A methionine on an exposed helix marks this site on the SCP-2 sterol transfer family protein from Marinomonas spartinae. Other methionines lie nearby, and a strand bearing charged side chains borders them. Our binder is a nanobody.

Target sequence: MSEVKAVFDAMLGRFDADEADDMSAVFQFDMDEGEHYHLSIEDGKCALAEGEHDDPTVTLEMDLQTLKDVMSGELDGMAAFMQGKIRADGDVMLATKLTQIFPH

Starting nanobody: EVQLQASGGGLVQPGGSLRLSCAASGITLDGVILSWYRQAPGKQREVVATIFVDGYTSYQDSVEGRFTISRDMAKNTVYLQMNSLKPEDTAVYFCNALRYSGILEDYWGQGTQVTVSS

Predicted complex (target, then binder):
Amino acid sequence: MSEVKAVFDAMLGRFDADEADDMSAVFQFDMDEGEHYHLSIEDGKCALAEGEHDDPTVTLEMDLQTLKDVMSGELDGMAAFMQGKIRADGDVMLATKLTQIFPH
Amino acid sequence: EVQLQASGGGLVQPGGSLRLSCAASGITLDGVILSWYRQAPGKQREVVATIFVDGYTSYQDSVEGRFTISRDMAKNTVYLQMNSLKPEDTAVYFCNALRYSGILEDYWGQGTQVTVSS
């Protein structure tokens, strides 16, 4: 299991179904290290899959250290976003909700 | 007080062009994420284009190659150049600014109607 996969597994375990109520969305993560994962949210449930999704709601690009720092709370996710450490393509407003849906 | 004032909408034939403008006051555009959204009748509001603080741009797939978001810091204005317009682009277009100073603030302009019809 890659270090990247382990981070996503932990992230999935933090999914807050109440914050995602009525949400239907796909977060695509394209890691700078070359790995791809997506988190699919439907009906208060979240599923993790490796690879590229055909139609993501938002695609996020970042390095693994940034993801780890945001998920641990050492880096403010919005600050990372404003500094360009997290790039978003697609629904940028959804991207701002990442740490509400997957709290640290 | 922050205000965003969008203009430039109108009626245009398929294949035509329009340039939307969104003039900002009470906020400078450096350090702000700027987006254009649109809402067609009976549909949810959707993001069309975004320009980030560092100038990186992203586009909805259906408009990429046809629409260009840009900003003019001297005029404190963000633009959406819309080329090769299609009937599917008919919507009310809204500009949005995201500012973060420890608290996420989002500001919306009034919509401007774009109608693409023969």

All structures and binding effects here are computed predictions, not laboratory measurements. Numbering runs sequentially along each chain rather than by an antibody scheme. Each mutant is built on and compared with the template, the best design so far, and edited residues always belong to the binder.

Problem: Could D54F/Y59G strengthen binding?

Solution: No, predicted binding falls sharply. In the template's CDR2, Asp54 forms a salt bridge with target Arg87, and Tyr59 grazes target Asp89. The mutant has no reliable pose. It loses a charge and gains a flexible glycine, and either might matter.

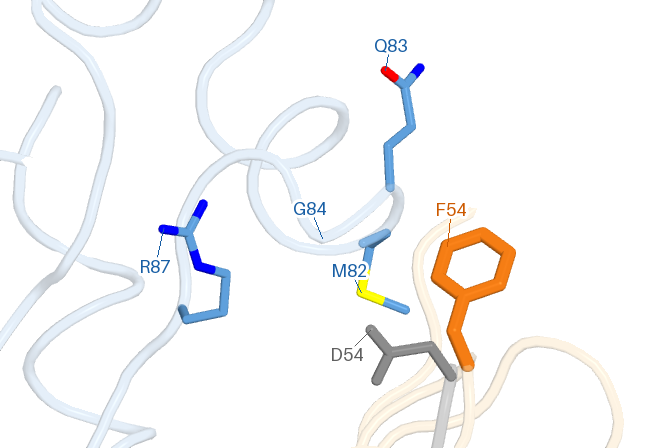
D54F beside target Met82, Gln83 and Arg87, with the old side chain gray, the new one orange and target residues blue. Only one of the repeated predictions is pictured each time, with dashes for its possible hydrogen bonds; the discussion ignores those that don't recur across predictions.

Problem: F52Y/Y56R binds about as well as the template. True or false?

Solution: False; it is predicted to bind far worse, with no dependable placement. In CDR2, Phe52 rests against target Ala88 and Val92, and Tyr56 against target Arg87. The edits plausibly bring a hydroxyl onto a nonpolar patch and a positive charge beside another.

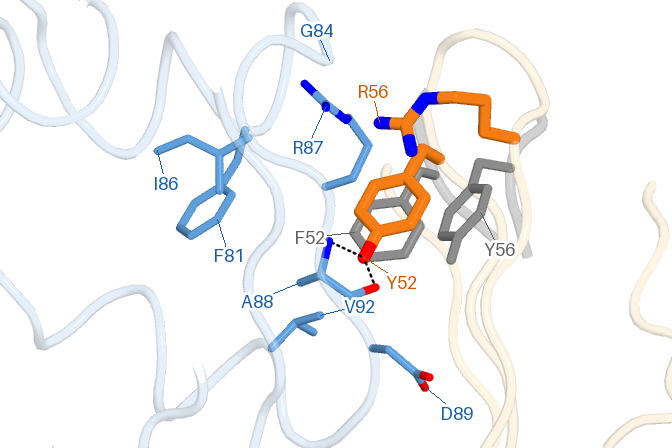
F52Y/Y56R with target Arg87, Ala88 and Val92.

Problem: Would you keep I33L/L98V or drop it?

Solution: Drop it; modelled binding suffers badly. Ile33 in CDR1 meets target Met82, and Leu98 in CDR3 meets target Met93. Both replacements stay hydrophobic, yet the pose becomes uncertain, suggesting that shape matters at one or both positions.

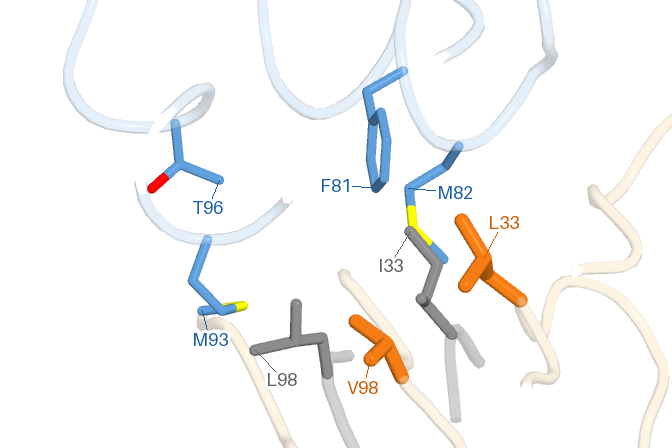
I33L/L98V with target Met82 and Met93.

Problem: Could T28I/F52L improve binding?

Solution: No, binding is predicted to weaken. Position 28 in CDR1 makes no lasting contact either way. Leu52 lies against target Arg87, whereas Phe52 covers target Ala88 and Val92, so losing the ring's nonpolar fit is the likelier cause.

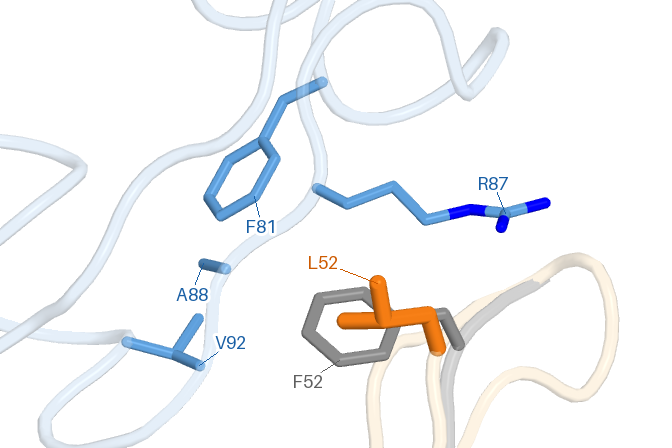
F52L with target Arg87, Ala88 and Val92.

Problem: I33F/S58A leaves binding about level. True or false?

Solution: False; computed binding is much poorer, and no clear pose emerges. Phenylalanine may be too bulky where Ile33 meets target Met82, while alanine removes the hydroxyl of CDR2's Ser58 beside target Asp89.

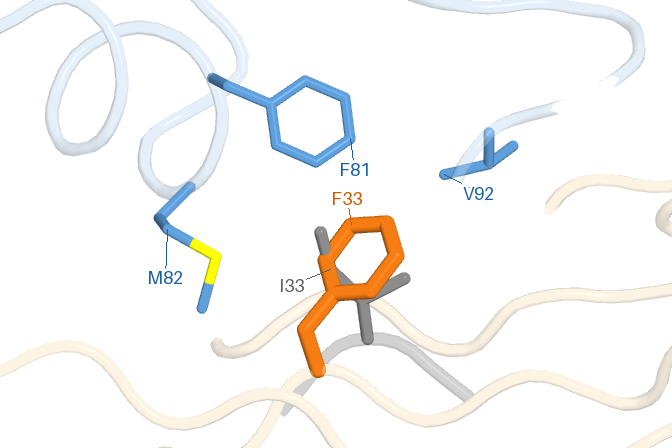
I33F with target Phe81, Met82 and Val92.

Problem: Keep or drop D54S/L104Y?

Solution: Drop it; expected binding falls steeply, leaving no trustworthy pose. Serine cannot reproduce Asp54's salt bridge to target Arg87. In CDR3, tyrosine may crowd the spot where Leu104 touches target Met78 and Thr96.

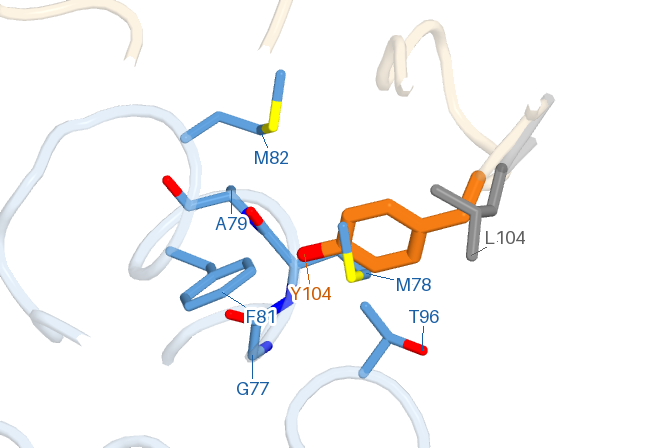
L104Y laid onto the template's pose, with target Met78 and Thr96.

Problem: Could Y56K/Y100F tighten binding?

Solution: No, the prediction is much weaker binding without a settled pose. Lys56 would put a positive charge by target Arg87. Tyr100 in CDR3 contacts target Asp76 and Met78 and hydrogen-bonds to the aspartate, which a phenylalanine side chain cannot do.

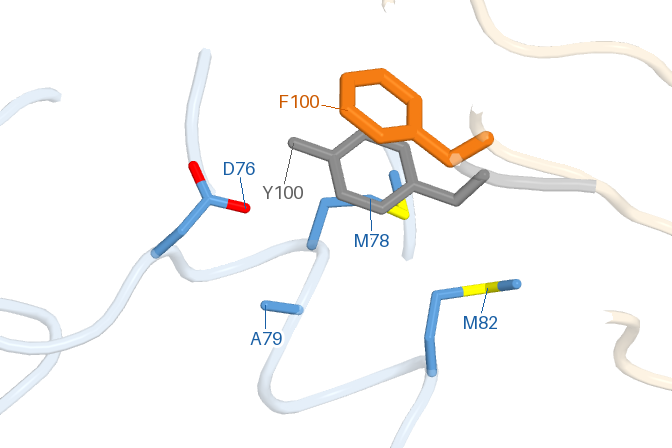
Y100F with target Asp76 and Met78.

Problem: Y56K/Y100N and the template bind about equally. True or false?

Solution: False; this mutant is modelled as far weaker and cannot be placed reliably. Asparagine can form hydrogen bonds, but probably lacks Tyr100's reach toward target Asp76 and Met78. Y56K, shared with the previous mutant, could also explain both results.

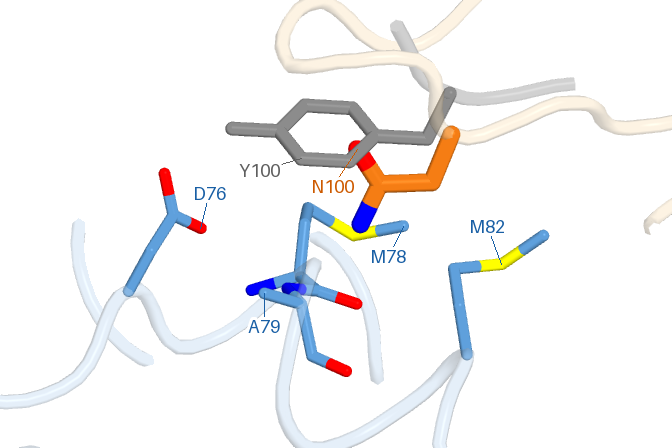
Y100N laid onto the template's pose, with target Asp76 and Met78.

Problem: Would you carry F52L/D54P forward?

Solution: No; predicted binding drops heavily, and the pose is unresolved. CDR2 gives up both the ring against target Ala88 and Val92 and the salt bridge to target Arg87, so the blame is hard to divide.

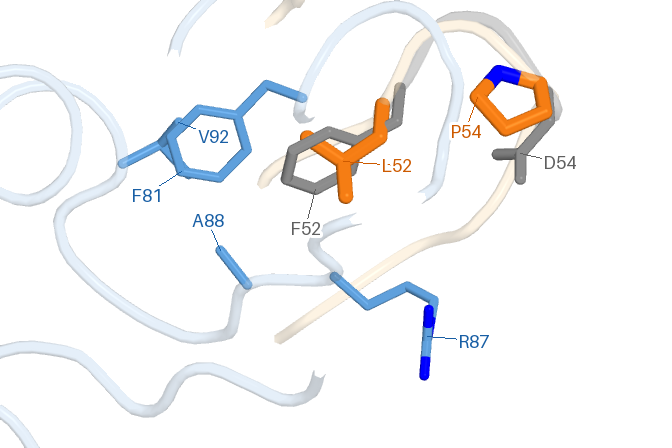
F52L/D54P with target Arg87, Ala88 and Val92.

Problem: Could Y56I/N96P boost binding?

Solution: No, computed binding is far weaker, with no convincing pose. Isoleucine lacks the flat face that Tyr56 offers target Arg87. Asn96 only brushes target Met93, but proline there may distort the base of CDR3.

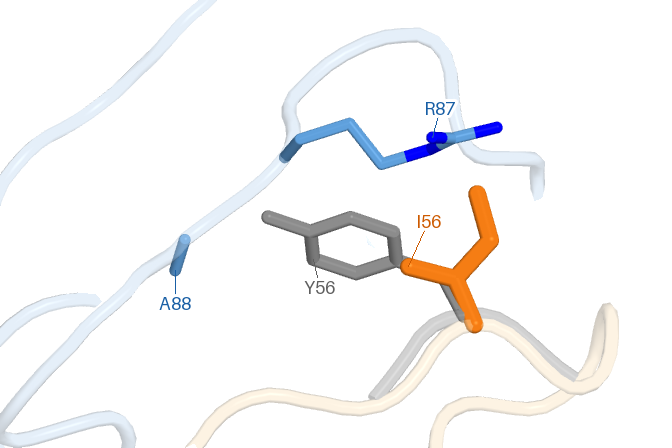
Y56I laid onto the template's pose, with target Arg87 and Ala88.

Problem: D54P/S101N binds much like the template. True or false?

Solution: False; it is predicted to bind better and becomes the template. Pro54 trades the salt bridge for glancing contact with target Met82, Gln83 and Gly84. Position 101 in CDR3 has no stable contact before or after. Elsewhere, binder Ser58 gains hydrogen bonds to target Asp89 and the backbone of target Gly90, while binder Leu104 leaves target Met78.

Proline may set CDR2 in a useful shape when Phe52 is present, though S101N could contribute. In this setting, the salt bridge appears dispensable.

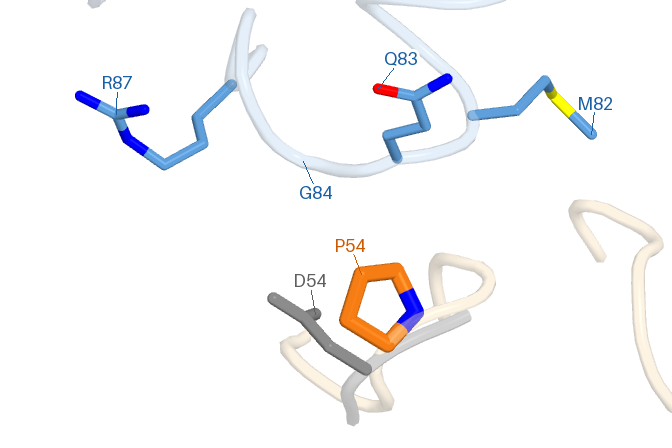
D54P with target Met82, Gln83, Gly84 and Arg87.

Problem: Would you keep R99Y/D106I or drop it?

Solution: Keep it as the new template; modelled binding improves. Both edits lie in CDR3, where neither Arg99 nor Tyr99 holds a steady contact. Asp106 scarcely reaches target Met93, whereas Ile106 settles against it, and binder Tyr100 adds contact with target Ala79. A hydrocarbon plausibly suits that methionine better than a carboxylate does, although R99Y may help indirectly.

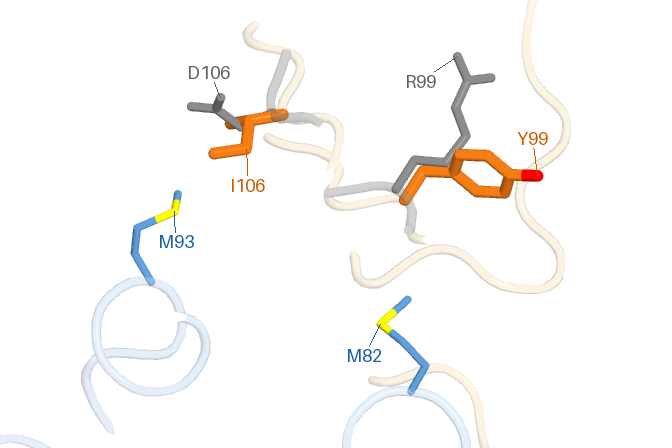
R99Y/D106I with target Met82 and Met93.

Problem: Could S58R/E105Q raise affinity?

Solution: Yes, predicted affinity rises, and this mutant becomes the template. Arg58 gives up serine's hydrogen bonds to target Asp89 and Gly90, but stays against Asp89 and reaches target Glu61 to form a salt bridge. A long, positive side chain seems well matched to this acidic edge. Position 105 in CDR3 has no persistent contact either way, though removing its negative charge might also help.

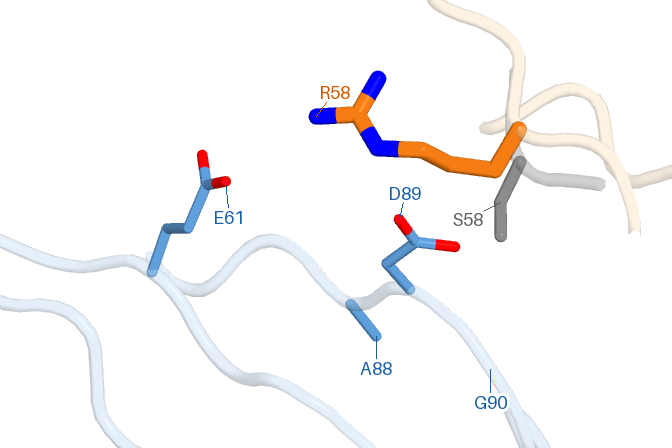
S58R with target Glu61, Asp89 and Gly90.

Problem: P54D/Y56R makes little difference to binding. True or false?

Solution: False; computed binding is far worse. Asp54 loses proline's light contacts without recovering the old salt bridge. Arg56 still lies against target Arg87, but now like charges sit together and probably repel. Binder framework residue Tyr37 gains hydrogen bonds to target Asp91 and the backbone of target Met93, and leans on that methionine, without making up the loss.

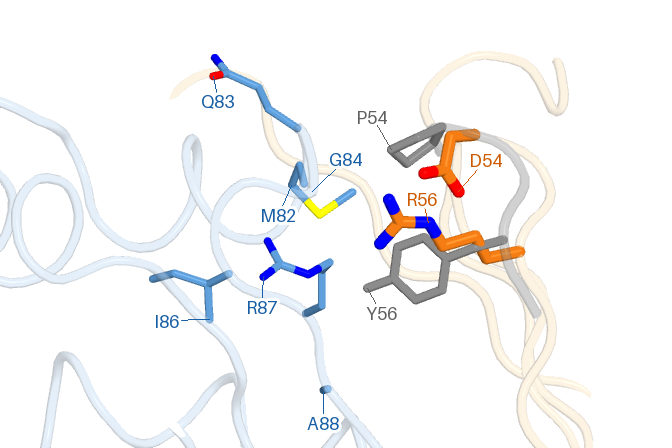
P54D/Y56R with target Met82, Gln83, Gly84 and Arg87.

Problem: Keep or drop Y56V/Y100I?

Solution: Drop it; predicted binding suffers greatly, and no firm pose remains. Tyr56 covers target Arg87, and Tyr100 now spans target Asp76, Met78, Ala79 and Met82. Smaller, branched side chains probably cannot cover these surfaces, and isoleucine has no hydroxyl for the aspartate.

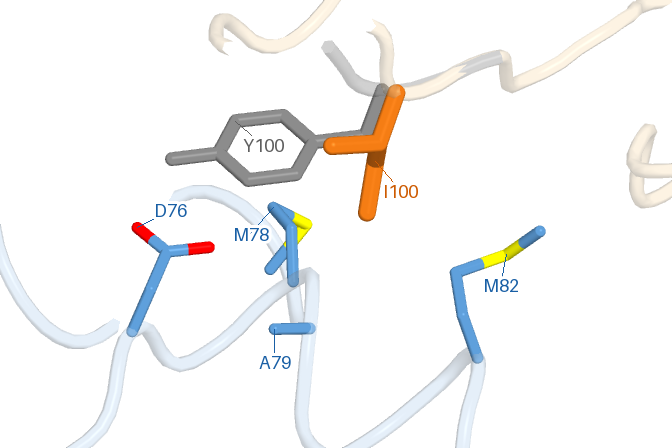
Y100I with target Asp76, Met78, Ala79 and Met82.

Problem: Could Y99W/L104Y enhance binding?

Solution: No, binding is expected to weaken severely, with the pose in doubt. In this template, Tyr99 skims target Met82 and Leu104 rests on target Thr96. Both replacements are larger and may crowd CDR3, consistent with the earlier mutant carrying L104Y.

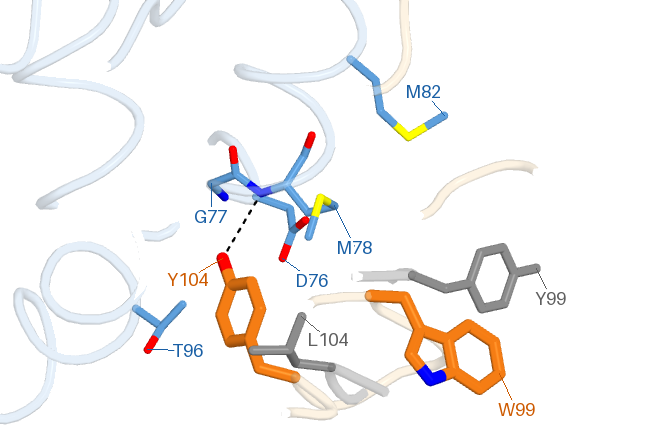
Y99W/L104Y with target Met78, Met82 and Thr96.

Problem: P54S/R58N matches the template in binding. True or false?

Solution: False; it is modelled to bind far worse. Ser54 loses proline's faint contacts. Asn58 stays against target Asp89 and hydrogen-bonds to the backbone of target Ala88, but forfeits the salt bridge to target Glu61. Binder Tyr56 also comes off target Arg87, suggesting a wider shift in CDR2.

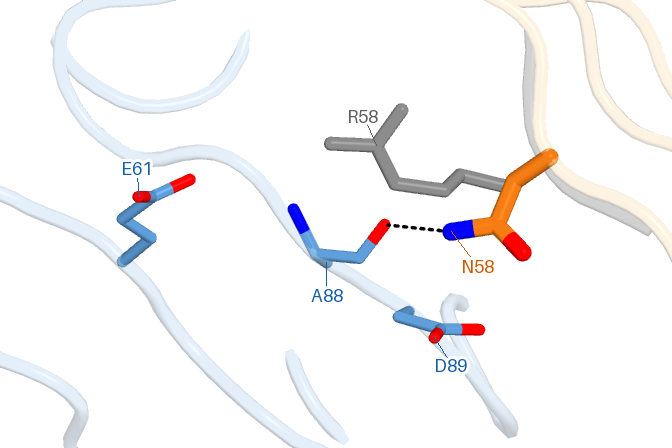
R58N with target Glu61, Ala88 and Asp89.

Problem: Would you keep L98I/Y100N or drop it?

Solution: Drop it; computed binding declines sharply, without a credible pose. Isoleucine moves the branch point where Leu98 meets target Met93, and asparagine removes Tyr100's broad contact with target Asp76 and the adjoining helix. Either could be responsible.

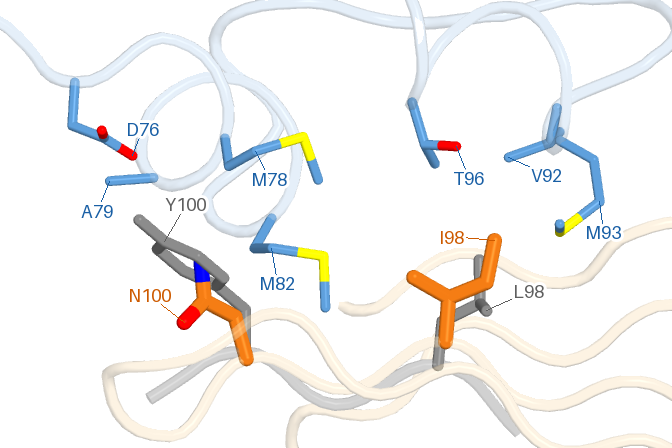
L98I/Y100N with target Asp76, Met78, Met82 and Met93.

The best design overall carries D54P/S58R/R99Y/S101N/E105Q/D106I. It is predicted to bind far better than the start, with a confidently modelled interface.

Final nanobody: EVQLQASGGGLVQPGGSLRLSCAASGITLDGVILSWYRQAPGKQREVVATIFVPGYTRYQDSVEGRFTISRDMAKNTVYLQMNSLKPEDTAVYFCNALYYNGILQIYWGQGTQVTVSS

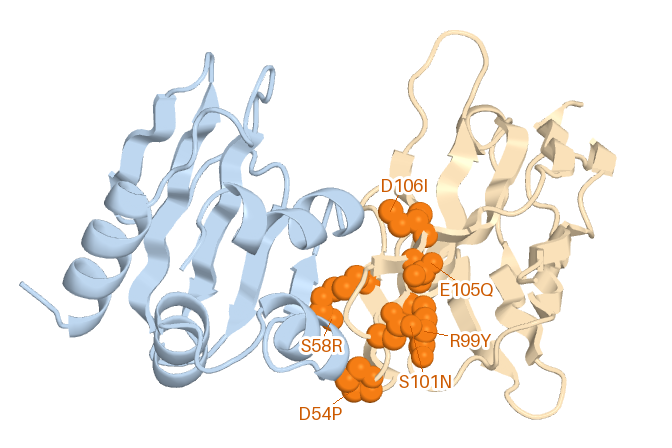
The whole final complex, with the target pale blue, the binder pale orange and side chains that differ from the start as orange spheres.

What, then, does this target want? The predictions favor close nonpolar cover for its helical surface: binder Ile33 on target Phe81 and Met82, binder Val53 on target Met82, binder Leu98 and Ile106 on target Met93, and binder Leu104 on target Thr96. They also favor aromatic rings on the binder, with Phe52 against target Phe81, Ala88 and Val92, Tyr56 along target Arg87, and Tyr100 lying across the helix while hydrogen-bonding to target Asp76. In CDR2, they prefer proline at 54 and an arginine at 58 that reaches target Glu61.

They argue against positive charge at binder position 56, loss of those rings, extra bulk at 33 or 104, and altered branching at 98. Because the edits come in pairs, each of these single-position preferences remains an inference.